The starting design was a 71-residue minibinder that laid two helices against a bacterial protein, excinuclease ABC subunit C. All structures and binding effects described here were predicted by computation, not measured in a laboratory.

Target sequence: MFHVYLLRSCIHPQMTYIGFTTKDVSKRIAEHNRKLTKTTAPHIPWKVEVVVSFADRKRAEDFEYYLKAGSGYVFAKRHFWSENPGPTKLAK

Starting binder sequence: DEDRRAMLEALRSIISDLKENARKTKNPREKRAAESAVRAFSSMERALRSEGFESPRALYIKKYIKIFIDQ

Folding the sequences together gives this model.
């Protein structure tokens, strides 16, 4: 399975992160929370808001791209975030 | 019931926005990605409607969609 996941910082609620993994999502989030990724380390701890899982790698990569592209930000804000995170999000 | 209706409405809202964004975008990769997502979420909606909310598959879809909507 191919996972697109959306994180929110527990201490900085405006900070969000969109990632992709083929690993167990819980293990991947644990890597973020151990400061193993430079872009997410300053805002630890992170919690999972949404996981979308696909059987097809290309569809998962396309959806990750969509969420990061032009209209995908507004789409994710409207449908996925439990609160409006604001305009700030980390680049991948 | 209310939870079923709300969940189906959320799926329809997701699908509608994805279709509109696919129509509007000038970026071919963004368009293809949005169309791919339309197919994925439409398949989830159809499964939820046909299997009902009480089947094991409907409960998995319900949990999956809840992760999308509630968090």
């Amino acid at each position: 399975m191919f996972h697109v996941y959306l994180l929110r910082s527990c201490i900085h609620p405006q900070m969000t992160y969109i990632g992709f993994t083929t690993k167990d999502v819980s293990k991947r989030i644990a890597e973020h929370n151990r400061k193993l990724t430079k872009t997410t380390a300053p805002h630890i701890p992170w919690k999972v808001e949404v996981v979308v899982s696909f059987a097809d790698r290309k569809r998962a990569e396309d959806f990750e791209y969509y969420l990061k592209a032009g209209s995908g930000y507004v789409f994710a804000k409207r449908h996925f975030w439990s609160e409006n995170p604001g305009p700030t999000k980390l680049a991948k | 019931d209310e939870d079923r209706r709300a969940m189906l409405e959320a799926l329809r809202s997701i699908i509608s926005d994805l279709k509109e964004n696919a129509r509007k975008t000038k970026n071919p990769r963004e368009k293809r990605a949005a169309e791919s997502a339309v197919r994925a979420f439409s398949s989830m909606e159809r499964a939820l409607r046909s299997e009902g909310f009480e089947s094991p598959r409907a409960l998995y879809i319900k949990k999956y969609i809840k992760i999308f909507i509630d968090q």

On the binder's first helix, Ile14 and Leu18 rested against the target's Phe75, while Asp17 formed a salt bridge with target Arg78. On the second, Glu30 hydrogen-bonded to target Ser71, and Ala34, Ala37 and Ala40 lay against target Tyr66, Phe63 and Phe54, respectively. Each round altered the best binder so far, called the working design.

The first round combined L18F and A34W, which were predicted to be very harmful to binding. Both original residues had touched target Tyr66, and with aromatic rings in their place no reliable complex emerged. Crowding was a plausible cause, though the pair could not show which substitution was responsible.

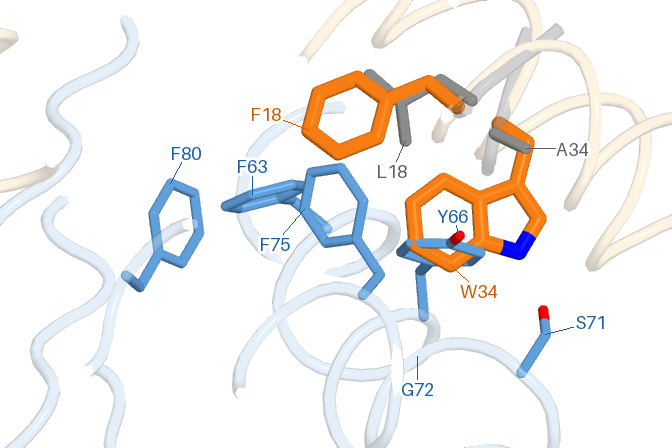
L18F and A34W overlaid on the earlier pose near target Tyr66 and Phe75, with old side chains gray, new ones orange and target residues blue. Throughout, dashed lines are the polar contacts of just the one model drawn; the text follows the consensus of the predictions, so the two can differ.

With N27Y and E30Q, engagement with the target likely faded. Loop residue Asn27 had grazed target Tyr65, and tyrosine found no lasting contact. Gln30 hydrogen-bonded to the backbone of target Ala69 but lacked the glutamate's bonds to Ser71. An amide is a weaker hydrogen-bond acceptor than a carboxylate, which may have contributed.

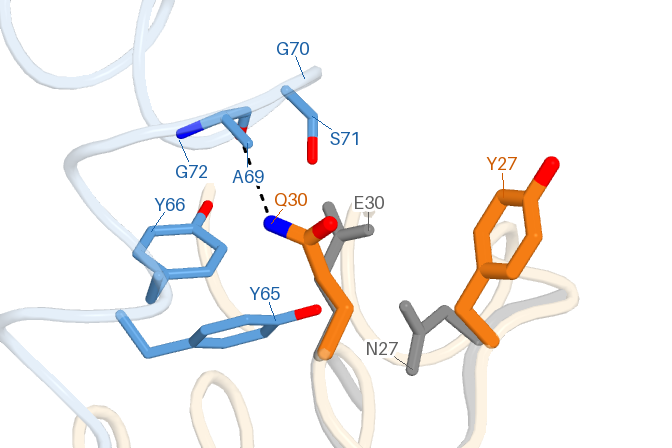
N27Y and E30Q near target Tyr65, Ala69 and Ser71.

Round three tested L18F alone, and its computed effect was strongly unfavorable. Leucine had fitted against target Tyr66 and Phe75, whereas phenylalanine left the binder without a dependable placement. The site apparently could not accommodate a larger, rigid ring.

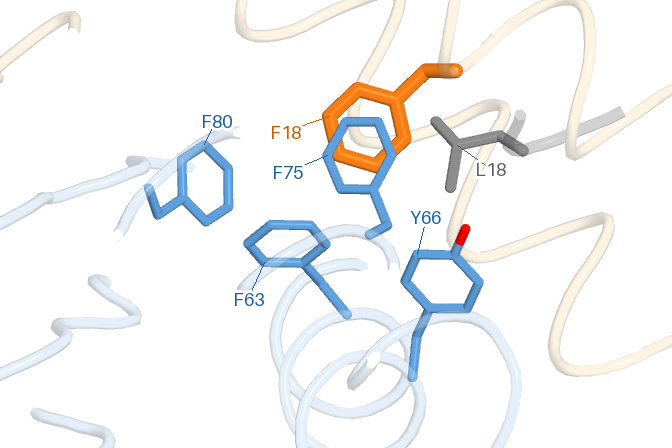
L18F beside target Tyr66 and Phe75.

Calculations on S13T indicated that it disfavored complex formation. Serine and threonine both only brushed target His79, so the contacts did not explain the decline.

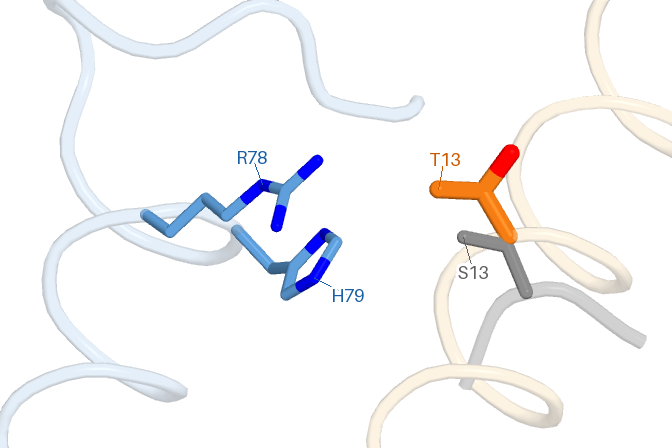
S13T near target Arg78 and His79.

In the I67W variant, the predicted association was far weaker than in the working design. Ile67, on the binder's strand, had only lightly touched target Val51, yet tryptophan gave no credible complex. Its bulk may have disturbed the strand's placement.

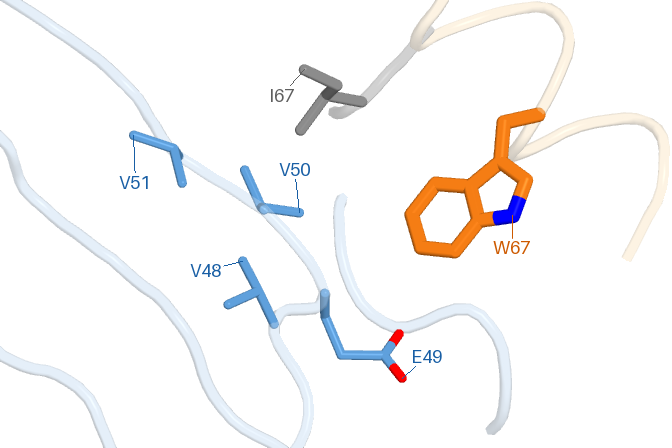
I67W overlaid on the earlier pose near target Val50 and Val51.

For modelled binding, R29W was inconsequential. Arginine and tryptophan both lay against target Tyr65, suggesting that this second-helix position had room for a ring but gained nothing from one.

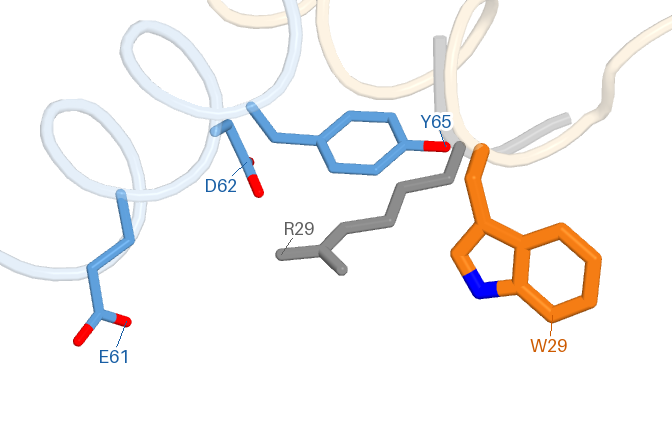
R29W near target Asp62 and Tyr65.

When L18F was paired with A34V, engagement likely fell sharply. No convincing pose remained to replace the original packing on target Tyr66 and Phe75. Since L18F alone had done the same, the round revealed little about valine.

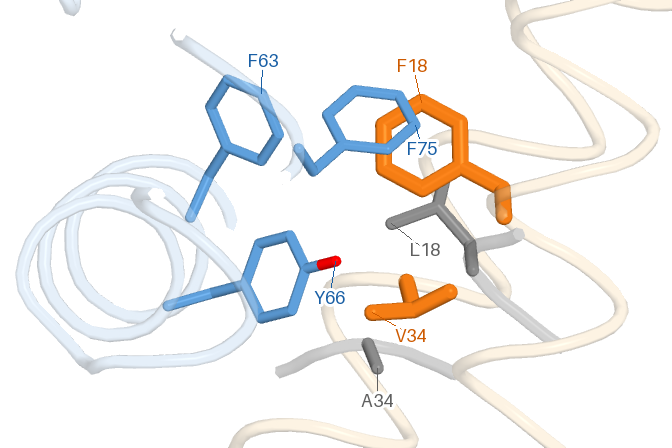
L18F and A34V beside target Phe63, Tyr66 and Phe75.

Round eight introduced A37Q and Q71T, with a strongly unfavorable predicted effect. The binder's Ala37 had sat against target Phe63, while its terminal Gln71 had no steady partner. The variant could not be placed reliably. A long polar side chain meeting an aromatic face was the likelier cause, but neither substitution was tested alone.

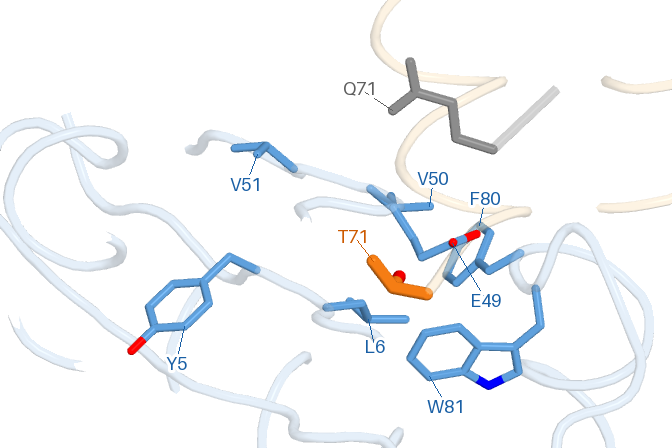
Q71T overlaid on the earlier pose near target Val50, Val51 and Phe80.

The calculations indicated that A34W by itself greatly disfavored complex formation. Alanine's methyl group had rested on target Tyr66, and tryptophan yielded no trustworthy pose. The helix probably ran too close to that ring to admit an indole.

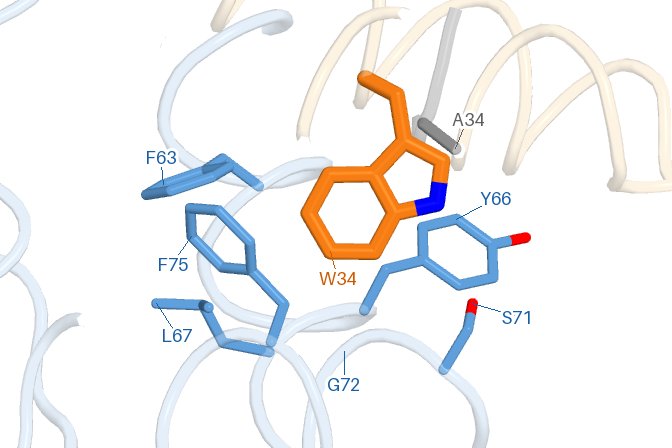
A34W beside target Phe63, Tyr66 and Phe75.

With I14S and A34W together, the modelled association was much weaker than the working design's, and no settled pose was found. Serine removed the hydrophobic bulk that Ile14 had placed against target Phe75 and His79, but A34W alone sufficed to explain the result.

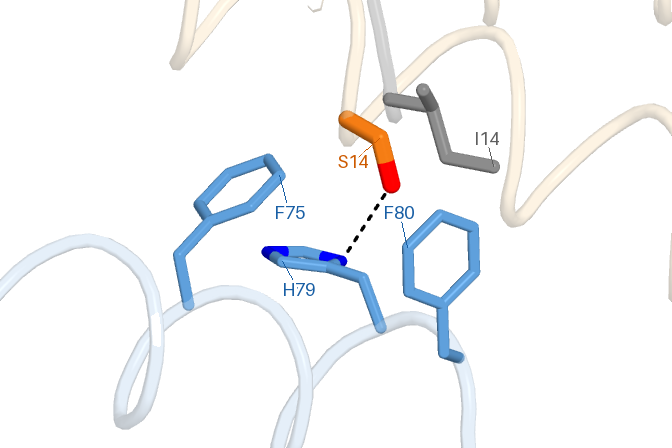
I14S near target Phe75, His79 and Phe80.

For binding to the target, S13V was predicted to be harmful. Valine still only skimmed target His79, and farther away the binder's Glu30 lost its hydrogen bond to the Ser71 backbone. Valine and threonine both branch at the beta carbon, a shape that helices tolerate poorly, which could account for both results at this position.

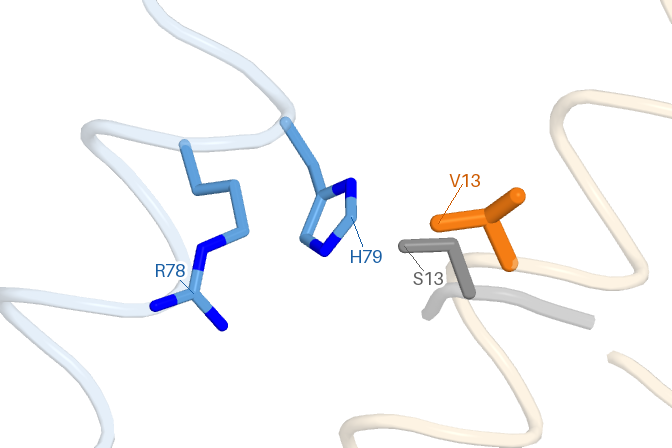
S13V near target Arg78 and His79.

In the variant carrying E30P and S36P, engagement likely dropped steeply. Glu30 had bonded to target Ser71 and Ser36 had grazed target Arg59, but no reliable pose survived. Proline lacks a backbone amide hydrogen, so these substitutions probably distorted the second helix.

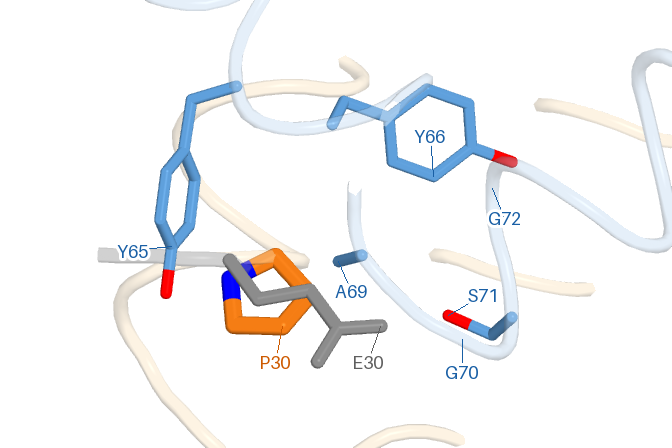
E30P near target Tyr66, Ala69 and Ser71.

Round thirteen joined A34V with D70N, and the computed effect was unfavorable. Val34 still touched target Tyr66, and binder position 70 remained without a steady partner. Elsewhere, Arg29 gained a salt bridge to target Asp62 and Ser36 settled against target Arg59, but Glu30 lost its bond to the Ser71 backbone and Phe41 moved from target Phe63 to Phe80. Valine may have nudged the helix, although D70N could not be excluded.

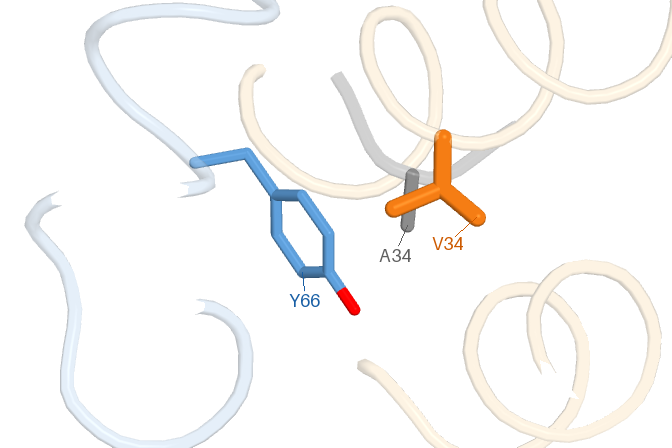
A34V against target Tyr66.

For A40S, the calculations indicated that the substitution favored complex formation. Serine kept alanine's packing on target Phe54 and added a hydrogen bond to target Arg59. Its small hydroxyl seemingly reached a polar partner without crowding the ring. This variant became the working design.

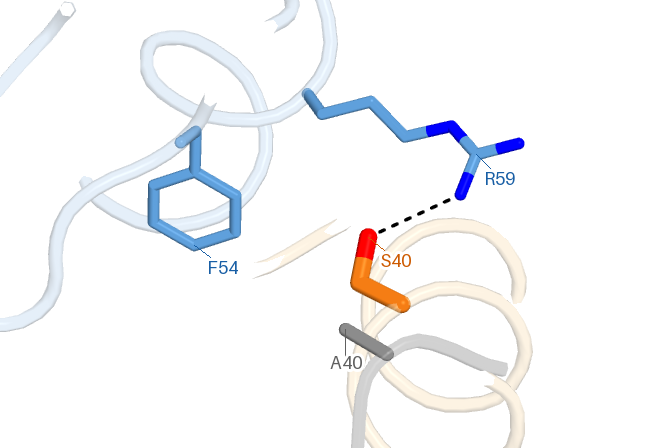
A40S beside target Phe54 and Arg59.

With R29A and E30L added, the predicted association was far weaker than in the new working design. Ala29 still touched target Tyr65, and Leu30 still lay against target Tyr66 and Ala69. However, the hydrogen bonds to target Ser71 vanished, as did the binder's Asn21 contact with that residue. Hydrophobic packing seemed a poor replacement for those bonds, though R29A may have shared the cost.

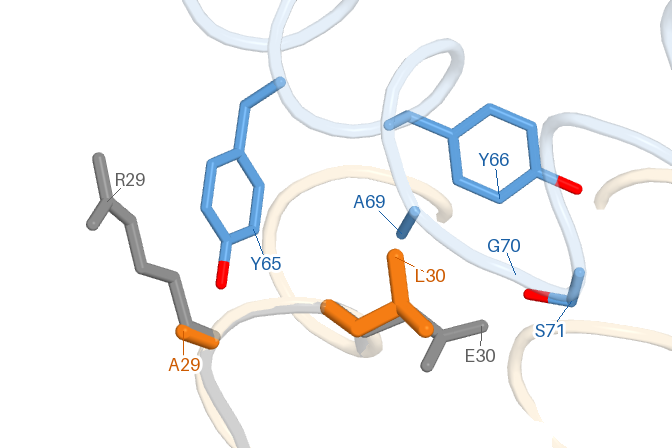
R29A and E30L near target Tyr65, Tyr66 and Ser71.

For predicted binding, the combination of F68W and D70N made little difference. The pose shifted, the ring at binder position 68 moved from target Met1 to Val50, and Asn70 lost the aspartate's faint contact with target Ala55. Neither substitution was kept.

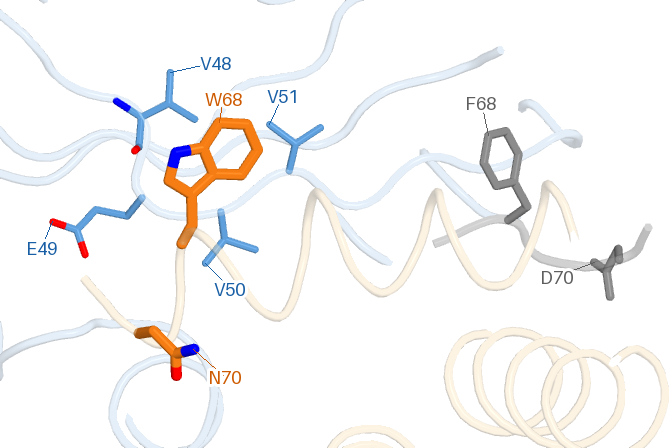
F68W and D70N near target Val48 through Val51, with the old binder overlaid on the new pose.

In the I67L variant, engagement likely diminished greatly. In the working design, the Ile67 backbone now hydrogen-bonded to target Val51 and Ser53, pairing strand with strand, whereas leucine gave no dependable pose. Isoleucine's beta branch favors strands, and both leucine and tryptophan lack it, which may explain why neither could stand in.

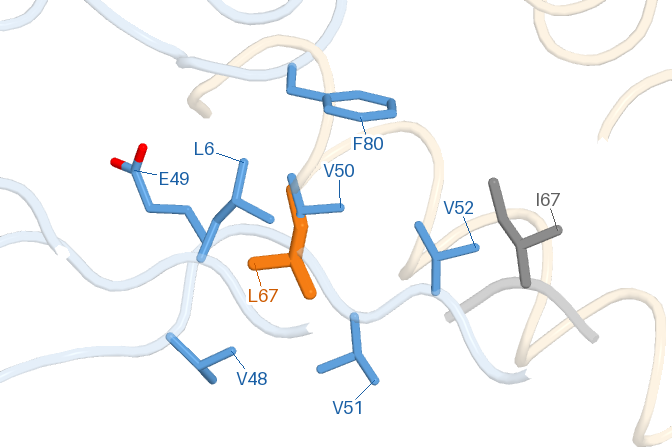
I67L overlaid on the earlier pose near target Val50, Val51 and Val52.

Round eighteen introduced Y64G and K66R, and the computed effect was favorable. Gly64, like the tyrosine before it, hardly touched target Glu49. Where the binder's Lys66 had rested on target Val51, Arg66 formed backbone hydrogen bonds with Glu49 and Val51 and also bonded to the backbone of target His79. Nearby, Ile65 gained packing on target Val48, while Phe68 met target Val50 and paired its backbone with Val51. Glycine's flexibility and arginine's reach may have let the strand realign, but their contributions were not separated. Both were carried forward.

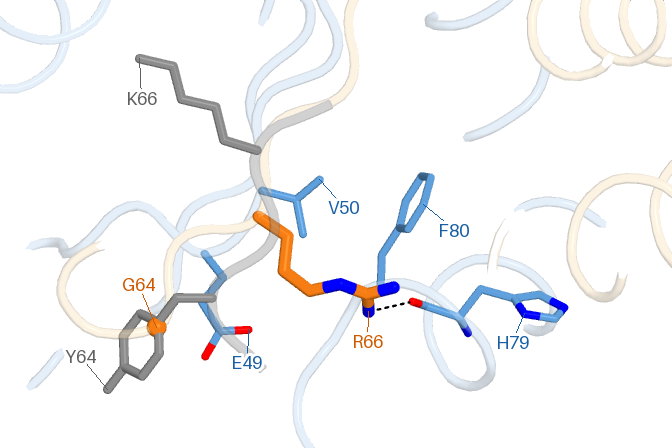
Y64G and K66R near target Glu49, Val50 and His79, with the old binder overlaid on the new pose.

The best design overall thus carried A40S, Y64G and K66R. It was predicted to bind far better than the starting design, through a confidently modelled interface.

Final binder sequence: DEDRRAMLEALRSIISDLKENARKTKNPREKRAAESAVRSFSSMERALRSEGFESPRALYIKKGIRIFIDQ

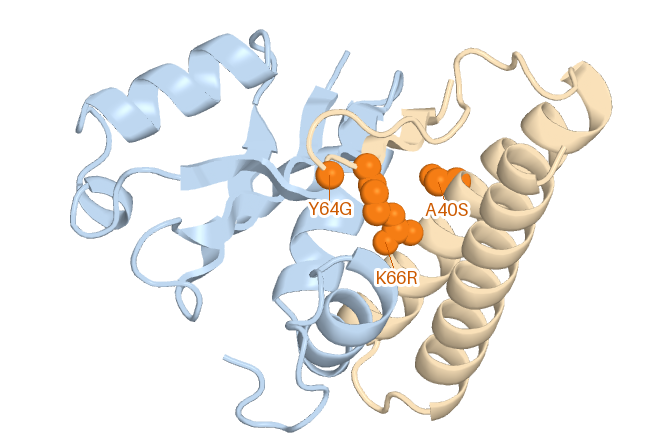
The final complex, with the target pale blue, the binder pale orange and the side chains that differ from the start shown as orange spheres.

The predictions favored a binder that fitted this target's aromatic helical face closely. That meant aliphatic residues at binder positions 14 and 18 against target Phe75, alanines at 33, 34 and 37 over target Tyr66 and Phe63, and Phe41 against target Phe63 and Phe80. Polar partners bordered this patch, with binder Asp17 meeting target Arg78, Asn21 meeting Tyr66, Glu30 meeting Ser71, and a small hydroxyl at position 40 meeting Arg59. Binder position 29 tolerated either arginine or tryptophan.

They also favored a binder strand paired along target Glu49 through Ala55, preceded by Gly64. Along that strand, Arg66 reached the target's His79 backbone, Ile67 was retained, Phe68 covered target Val50, Val52 and Phe80, and Asp70 formed a salt bridge with target Arg59. The changes to avoid, by these predictions, were aromatic bulk at binder positions 18 and 34, beta branching at 13 and replacement of Ile67. Evidence from paired substitutions also argued against losing Glu30, enlarging Ala37 or placing proline in the second helix.